The target is a putative RNase H-like HicB family nuclease from bacteria.

Target sequence: MRKHKFKVILEQDENDGGYTVTVPALPGCITEGDTIQEALENAQEAIRGYLEALQIQGRPLPEKDIQLFYGEVEVSL

Starting minibinder: MSRREFRELLRRALRRVLEVMGERFPALREHLRRVKPGGDYIEAAERFVAESPGLMREYLEDFIRNNATEDNMFAYAFIARLLARQ

Predicted starting complex, target first:
């Protein structure tokens, strides 16, 4: 079985606790979890479902993930 | 996004997807008819998956063959995760 890696972005919800997760390579693949571990587990299941949907539609699966870079800029008001 | 925003977006996506699926599949249509006005489509999806996981799996596969948008993929991924936990 081939393993596929996908970058995910977790955002912490300071008001309600926990995290939401987005998957840059898979538009619309979004989920949540109470802990980082749970959020990652839920993302794994969501990604699997997303890829299965692409297969059902006869669409190609992503061969490589999206390259992501973190940057900072300073702005004065 | 916040978890509240996530759930609000999810409810809207599920309502649309489940209603479209109900146009084709009477068992789901009857289940959705019991959802009160302003009812919770997350709960509706959860209940139908719990009661009839095989049917939901069949209906979801049929739906996704013909409907591919970001909103549809959002609802699909949620329902697929529910089915994986059965």
């Amino acid at each position: 079985m081939r393993k596929h890696k996908f970058k995910v972005i977790l955002e912490q919800d300071e008001n309600d606790g926990g995290y939401t997760v987005t998957v840059p390579a898979l538009p619309g693949c979004i989920t949540e979890g109470d802990t980082i571990q749970e959020a990652l587990e839920n993302a794994q299941e969501a990604i699997r479902g997303y890829l299965e949907a692409l297969q059902i539609q006869g669409r190609p699966l992503p061969e490589k993930d999206i390259q992501l870079f973190y940057g900072e800029v300073e702005v004065s008001l | 996004m916040s978890r509240r925003e996530f759930r609000e977006l999810l409810r809207r996506a599920l309502r649309r997807v489940l209603e479209v699926m109900g146009e084709r599949f009477p068992a789901l249509r009857e289940h959705l008819r019991r959802v009160k006005p302003g009812g919770d489509y997350i709960e509706a999806a959860e209940r139908f998956v719990a009661e009839s996981p095989g049917l939901m799996r069949e209906y979801l596969e049929d739906f996704i063959r013909n409907n591919a948008t970001e909103d549809n993929m959002f609802a699909y991924a949620f329902i697929a995760r529910l089915l994986a936990r059965q």

All structures and effects on binding described here are computed predictions, not measurements.

The first variant puts phenylalanine in place of the binder's Tyr76 and lysine in place of its Arg81, and predicted binding is about level with the starting design, which remains the reference. Tyr76 rests against target Gly49 and Ala53, whereas phenylalanine only grazes the surface. Lysine keeps arginine's contacts with target Asn42 and Glu45, and the binder's Ala77 and Ala80 come into contact, perhaps making up the difference.

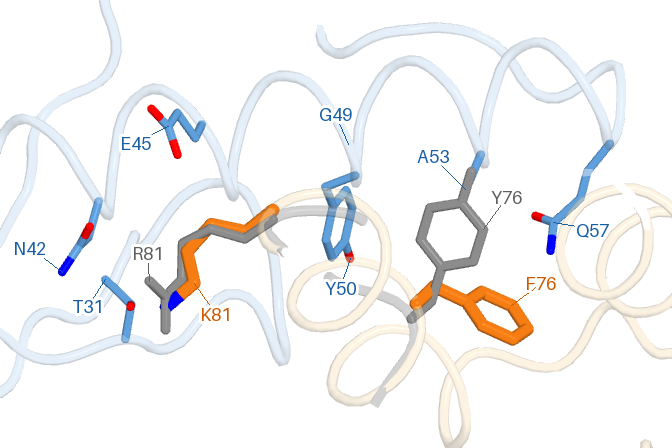
Lysine in place of Arg81 and phenylalanine in place of Tyr76, with old side chains gray, new ones orange, and target residues, including Glu45 and Ala53, blue. Each close-up shows one of several predicted models, with close polar atoms joined by dashes; the discussion ignores those that don't recur across predictions.

Aspartate in place of Glu61, valine in place of Met73 and serine in place of Tyr76 make a poorer predicted binder. All three side chains get shorter. Position 61, in helix 4, lets go of target Ile56. In helix 5, Val73 reaches target Tyr50 but no longer Ala53, and Ser76 has no lasting contact. The combined loss of coverage over the target's helix is the likely cost.

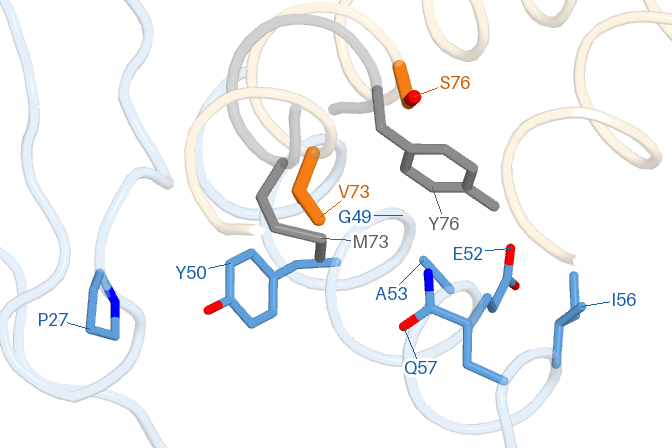
Valine in place of Met73 and serine in place of Tyr76, near target Gly49, Tyr50 and Ala53.

With tyrosine in place of Phe6 and threonine in place of Arg81, the result is a predicted gain, and both swaps enter the reference. Tyr6, in helix 1, covers the same target strand residues as phenylalanine (Ile30, Thr31 and Glu32), adding a hydroxyl that may suit this partly polar patch. Thr81 touches target Glu45 and Ala46 instead of Asn42 and Glu45, and binder Ala77 also meets that alanine. These modest shifts don't reveal which swap helps.

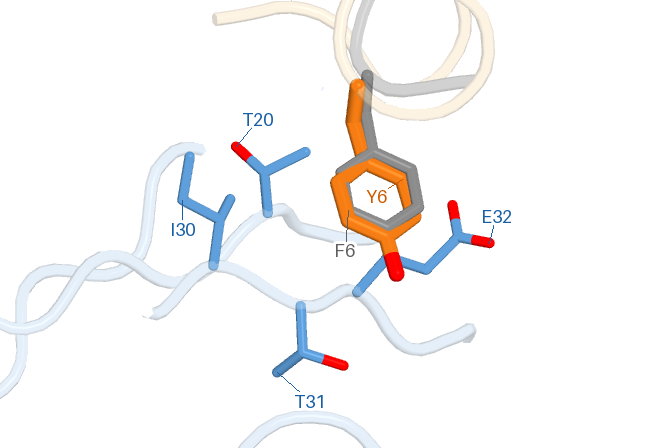
Tyrosine in place of Phe6, beside target Ile30, Thr31 and Glu32.

Proline in place of Phe74 together with valine in place of Ala77 gives a better predicted binder, which becomes the reference. Near the start of helix 5, where proline is usually tolerated, position 74 trades target Ile30 for the target's loop residue Gly28. Val77 keeps alanine's contact with target Ala46 and extends to Tyr50, plausibly filling a small hydrophobic space, though neither swap is tested alone.

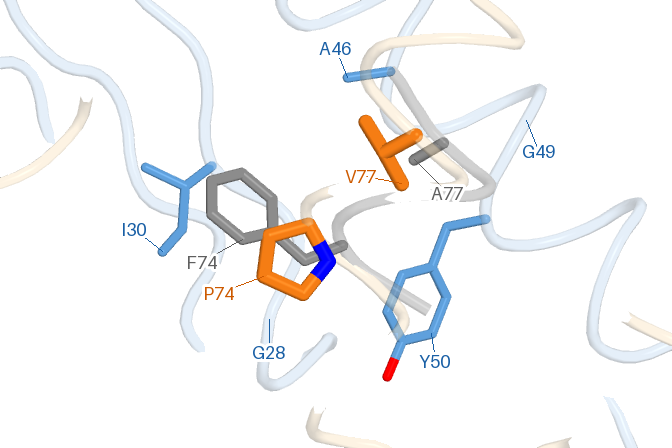
Valine in place of Ala77 and proline in place of Phe74, with target Gly28, Ile30, Ala46 and Tyr50.

Next come asparagine in place of Met1 and isoleucine in place of Arg7, for a large predicted loss. Met1 makes backbone hydrogen bonds to target Glu11 and Thr20 and leans on Ile30, while Asn1 bonds to target Asp13 instead. Isoleucine cannot replace Arg7's salt bridge to target Glu32. Binder Ser2 takes over some of the vacated contacts, apparently without compensating.

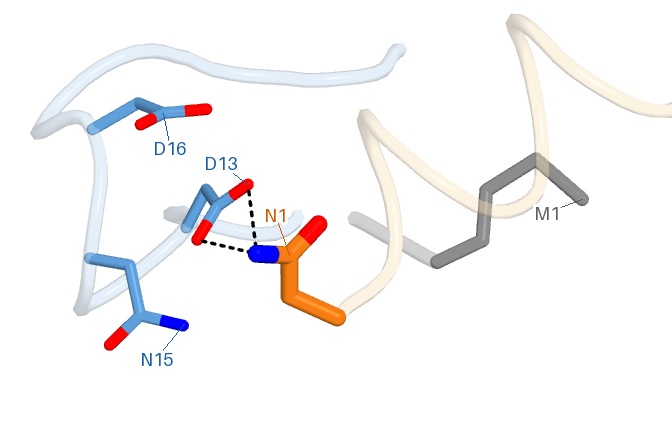
Asparagine in place of Met1 near target Asp13, Asn15 and Asp16, with the old binder overlaid on the new pose.

A variant with glutamine in place of Tyr6 and isoleucine in place of Arg85 is expected to be a much weaker binder. It removes both the ring lying across the target's strand and the arginine that hydrogen-bonds to target Asn42 and pairs with Glu45. The complex cannot be modelled reliably, so there are no new contacts to interpret.

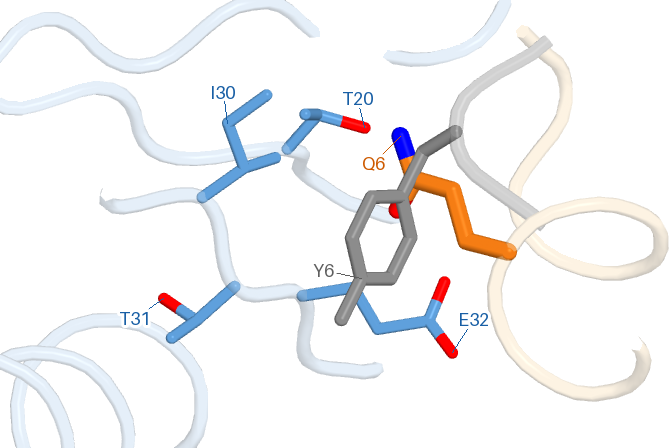
Glutamine in place of Tyr6, shown with target Thr20, Ile30, Thr31 and Glu32.

Putting asparagine in place of Met73 and phenylalanine in place of Val77 yields a far poorer predicted binder. Methionine lies against target Gly28 and Tyr50, and the shorter, polar asparagine holds neither. Phe77 keeps target Tyr50 but trades Ala46 for Gly28 and Cys29, while binder Pro74 loses its own contact with that glycine. The ring may be too bulky here, although losing methionine could matter as much.

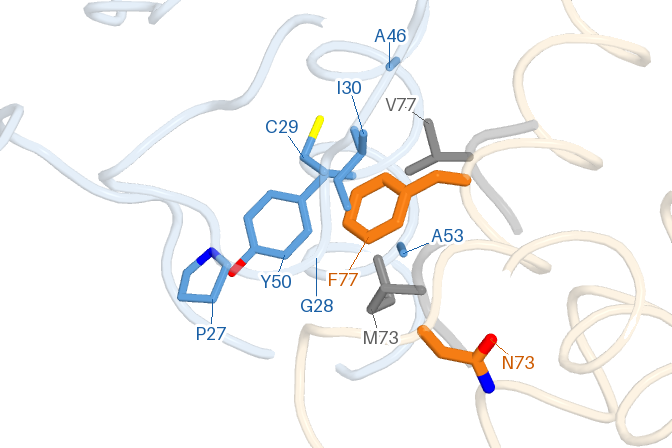
Phenylalanine in place of Val77 and asparagine in place of Met73, near target Gly28, Cys29, Ala46 and Tyr50.

Tyrosine in place of Arg3 and tryptophan in place of Leu9 bring a large predicted loss. Arg3, in helix 1, lies along target Asp13, Gly18, Tyr19 and Thr20 and forms salt bridges with Glu32 and Asp34. Tyrosine keeps the backbone hydrogen bond to target Asp13 but offers this acidic patch no charge, a likely source of the loss. Trp9 makes fuller contact with target Ile30 than leucine does, while binder Arg85 loses its salt bridge.

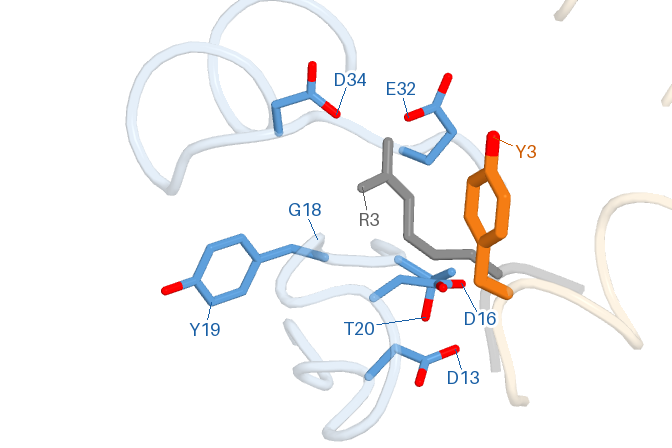
Tyrosine in place of Arg3, among target Asp13, Asp16, Glu32 and Asp34.

With asparagine in place of Tyr6 and tyrosine in place of Ile64, the design is expected to be a far weaker binder. Asn6 only skims the target strand that the ring covers. In helix 4, Tyr64 retains target Ala53 and Gln57 but gives up Ile56. Nonpolar contact thins at two separate sites, and either could be responsible.

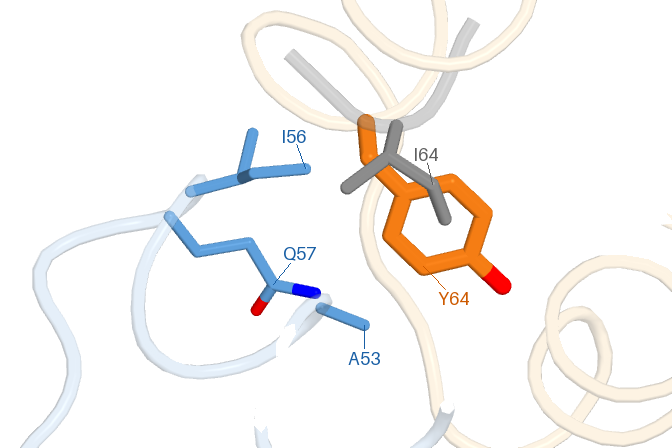
Tyrosine in place of Ile64, beside target Ala53, Ile56 and Gln57.

Combining tyrosine in place of Arg3, phenylalanine in place of Tyr6 and glutamate in place of Pro74 makes a much poorer predicted binder. Phe6 still covers the strand and Glu74 still meets target Gly28. Suspicion therefore falls on position 3, which again loses its salt bridges to target Glu32 and Asp34, though the bridge from binder Arg85 to target Glu45 also disappears.

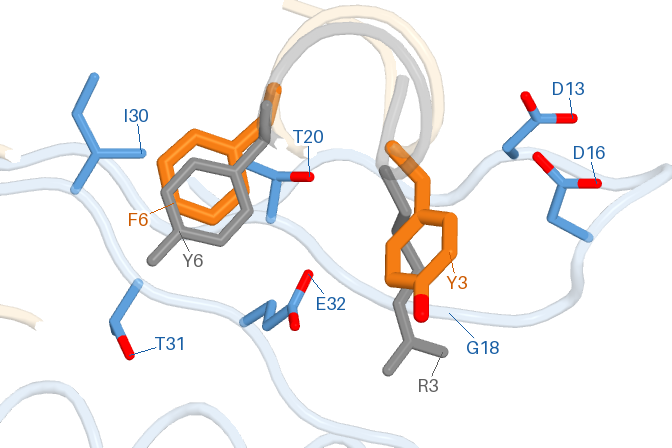
Tyrosine in place of Arg3 and phenylalanine in place of Tyr6, with target Asp13, Thr20, Ile30 and Glu32.

Tyrosine in place of Arg3, threonine in place of Pro74 and isoleucine in place of Val77 add up to a predicted loss. Arg3's salt bridges go, as does the one from binder Arg7. Meanwhile Thr74 hydrogen-bonds to the backbone of target Gly28, and Ile77 adds target Cys29 to valine's contacts. Those additions might explain why the drop is smaller than in the earlier Tyr3 variants.

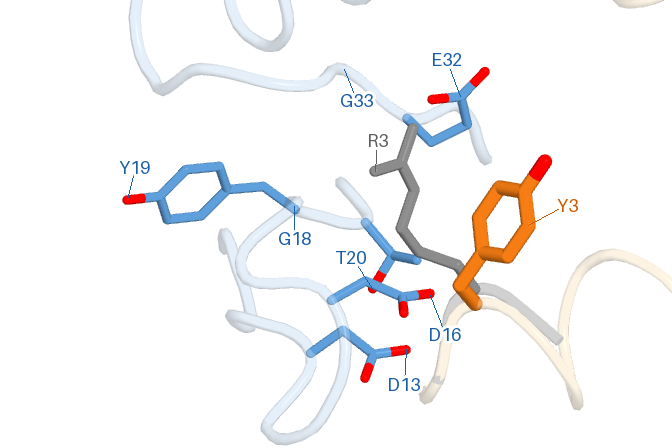
Tyrosine in place of Arg3, near target Asp13, Thr20 and Glu32.

The variant with aspartate in place of Asn72, isoleucine in place of Tyr76 and arginine in place of Thr81 is expected to be a stronger binder, and all three swaps join the reference. Threonine at this point touches only target Glu45. The restored arginine forms a salt bridge with it, hydrogen-bonds to target Thr31 and Asn42, and reaches Ala46. Position 72 has no stable target contact before or after, and Ile76 meets target Ala53 more lightly than tyrosine does. Arg81 is the most visible change, but an earlier gain came with its removal, so it cannot simply take the credit.

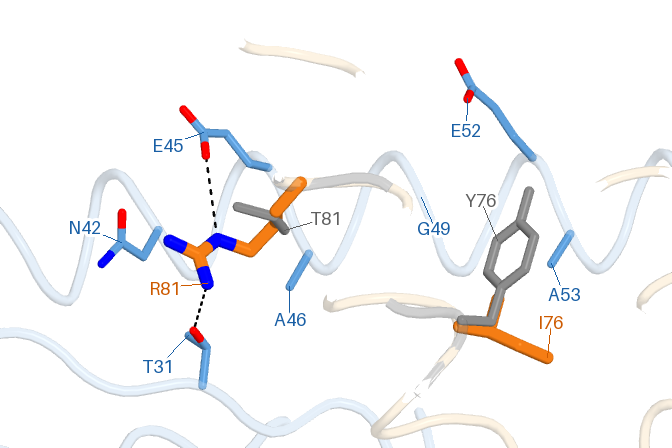
Arginine in place of Thr81 and isoleucine in place of Tyr76, with target Thr31, Asn42, Glu45 and Ala53.

Leucine in place of both Ile76 and Val77 produces a poorer predicted binder. Position 76 loses what little contact it had. Leu77 keeps target Tyr50 but shifts from Ala46 to Cys29 and Gly49, and binder Arg81 comes away from target Asn42. As with phenylalanine, a larger residue at 77 leaves target Ala46, suggesting that shape matters here as well as hydrophobicity.

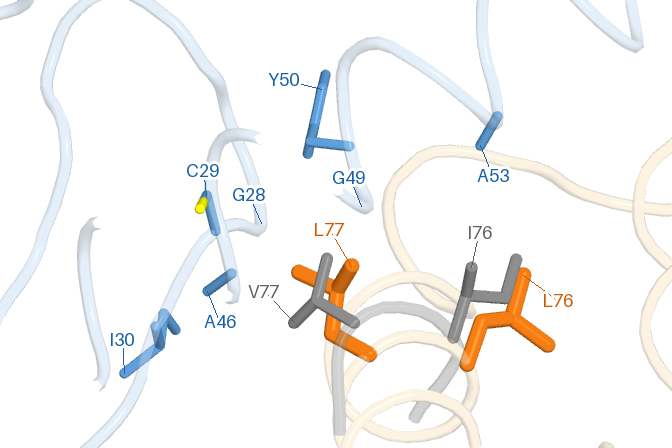
Leucine in place of Val77 and of Ile76, near target Cys29, Ala46, Gly49 and Tyr50.

Alanine in place of Lys36 and aspartate in place of Asn67 leave predicted binding essentially unchanged, and the reference stands. Position 36 is in a loop and position 67 in helix 4. Neither engages the target consistently with either side chain, which probably explains why the changes in charge are tolerated.

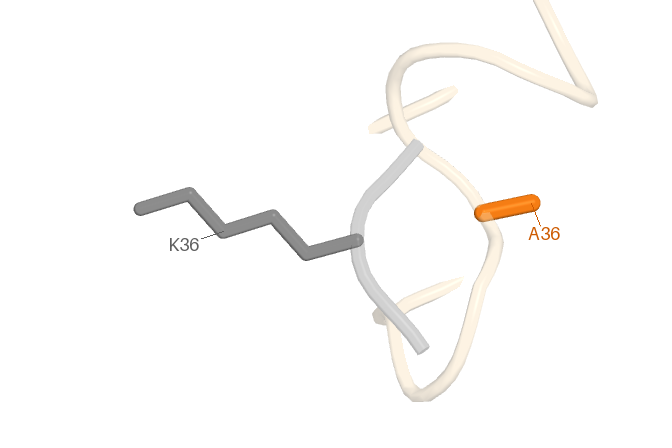
Alanine in place of Lys36, with the old binder overlaid on the new pose and no target residue close enough to draw.

For glutamine in place of Glu70 and leucine in place of Arg81, the prediction is roughly a tie, so neither is kept. Glu70 simply rests on target Pro27, whereas glutamine hydrogen-bonds to that residue's backbone and to target Tyr50. Leu81 stays against target Asn42 and Glu45 without arginine's hydrogen bonds or salt bridge. The effects may cancel, or Arg81's polar contacts may be worth less than they appear.

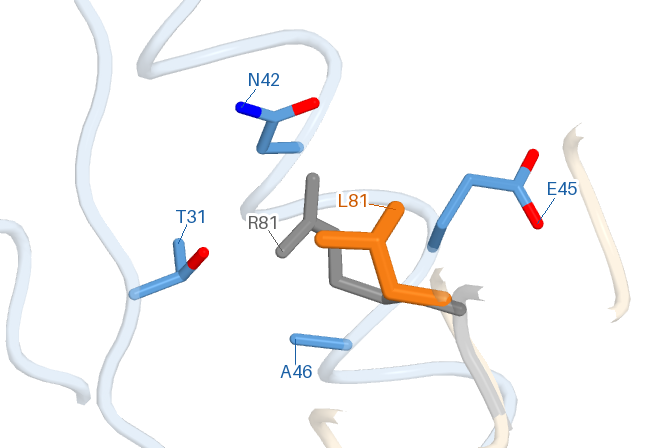
Leucine in place of Arg81, beside target Thr31, Asn42, Glu45 and Ala46.

Asparagine in place of Pro74 and tyrosine in place of Arg85 give a comparable predicted binder, and the reference stays. Asn74 makes a backbone-to-backbone hydrogen bond with target Gly28. Tyr85 preserves the hydrogen bond to target Asn42 and touches Glu45, but neither it nor binder Arg81 now forms a salt bridge there. Those charge pairs seem dispensable, at least alongside the new backbone bond.

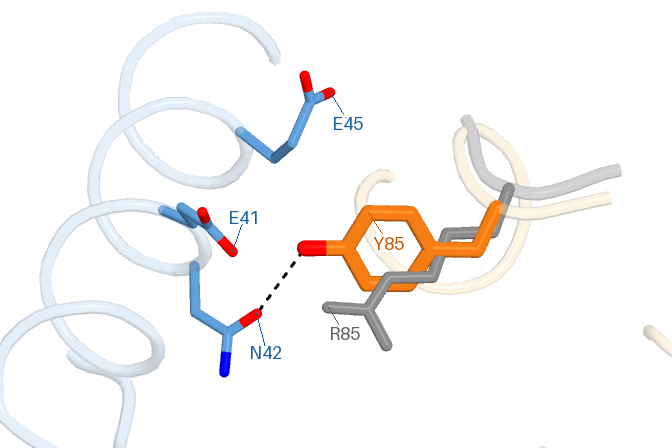
Tyrosine in place of Arg85, near target Glu41, Asn42 and Glu45.

A design carrying tyrosine in place of Arg3, valine in place of Tyr6 and leucine in place of Ile64 is expected to be a weaker binder. Leu64 reproduces isoleucine's contacts, so helix 1 is the likelier cause. Tyr3 again lacks the salt bridges, and the small Val6 touches target Thr20 and Ile30 without spanning Thr31 and Glu32.

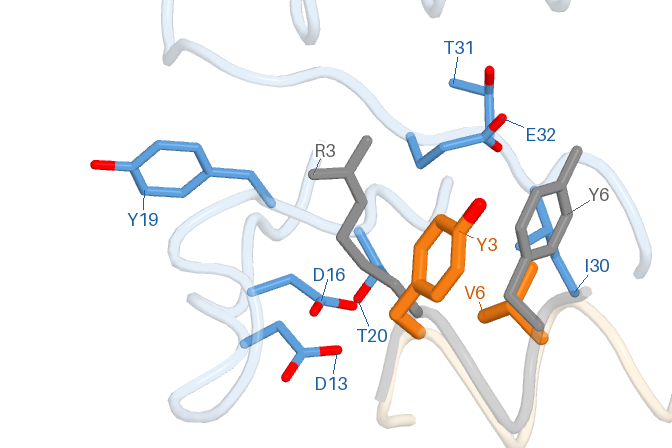
Tyrosine in place of Arg3 and valine in place of Tyr6, with target Asp13, Thr20, Ile30 and Glu32.

Aspartate in place of Ser2, arginine in place of Ile64 and serine in place of Ala80 result in a large predicted loss. Ser2 only brushes the target, but aspartate brings a negative charge close to target Asp13, where repulsion is plausible. Arg64 keeps the backbone hydrogen bond to target Gln57, yet no longer nestles against it and sets a charged side chain on the nonpolar target Ala53 and Ile56. Position 80 hardly meets target Gly49 either way.

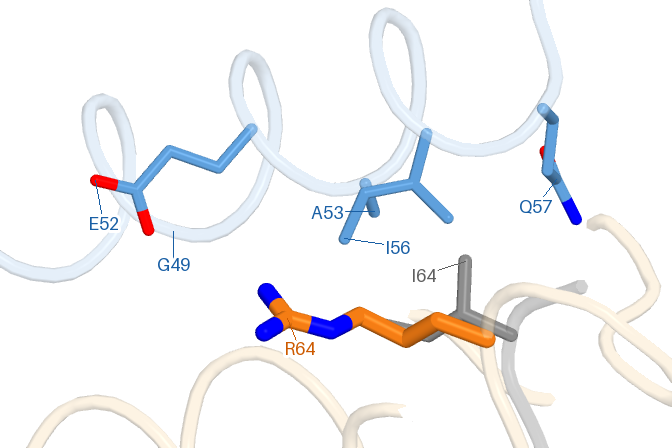
Arginine in place of Ile64, beside target Ala53, Ile56 and Gln57.

With glycine in place of Ala68 and methionine in place of Pro74, predicted binding is about the same, and neither swap is carried forward. Gly68, in a loop, turns a glancing contact with target Gln57 into a backbone hydrogen bond. Met74 bonds backbone to backbone with target Gly28 and reaches Ile30. The added contacts don't explain the flat result, though greater flexibility could offset them.

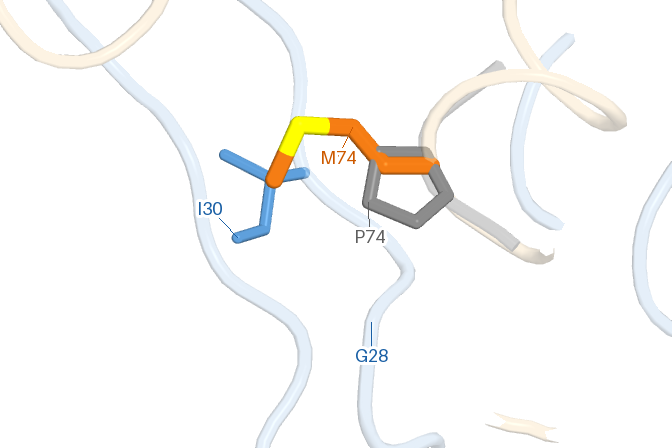
Methionine in place of Pro74, near target Gly28 and Ile30.

The best design overall is the standing reference, a far better predicted binder than the start. It has tyrosine in place of Phe6, aspartate in place of Asn72, proline in place of Phe74, isoleucine in place of Tyr76 and valine in place of Ala77, with position 81 back at its original arginine.

Final sequence: MSRREYRELLRRALRRVLEVMGERFPALREHLRRVKPGGDYIEAAERFVAESPGLMREYLEDFIRNNATEDDMPAIVFIARLLARQ

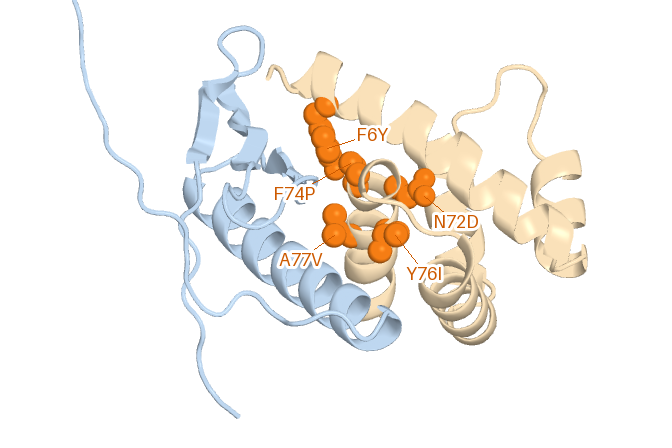
The whole final complex, with the target pale blue, the binder pale orange, and side chains that differ from the start as orange spheres.

Since the swaps come in groups, what this target wants at any one position is an inference. Along the target's strands, the predictions favor arginines at binder positions 3 and 7 facing the acidic patch around target Glu32, an aromatic ring at 6 across target Ile30 to Glu32, and Met1 with its backbone hydrogen bonds intact. Every variant with tyrosine at 3 or a nonaromatic residue at 6 is a predicted loss.

Against the target's helix, they favor nonpolar side chains of fitting size: an aliphatic residue such as isoleucine at 64 for target Ala53 and Ile56, methionine at 73 for target Tyr50, and a compact valine at 77 reaching target Ala46 and Tyr50. Position 74 is more forgiving, with proline, asparagine and methionine all meeting target Gly28 in comparable designs. Arginines at 81 and 85 suit target Asn42 and Glu45, though each is replaced in a variant with no net predicted cost.

The predictions argue against removing the positive charges at 3 and 7, placing an acid at 2 beside target Asp13, shrinking 6 or 73, putting arginine or tyrosine at 64, and enlarging 77 to leucine or phenylalanine.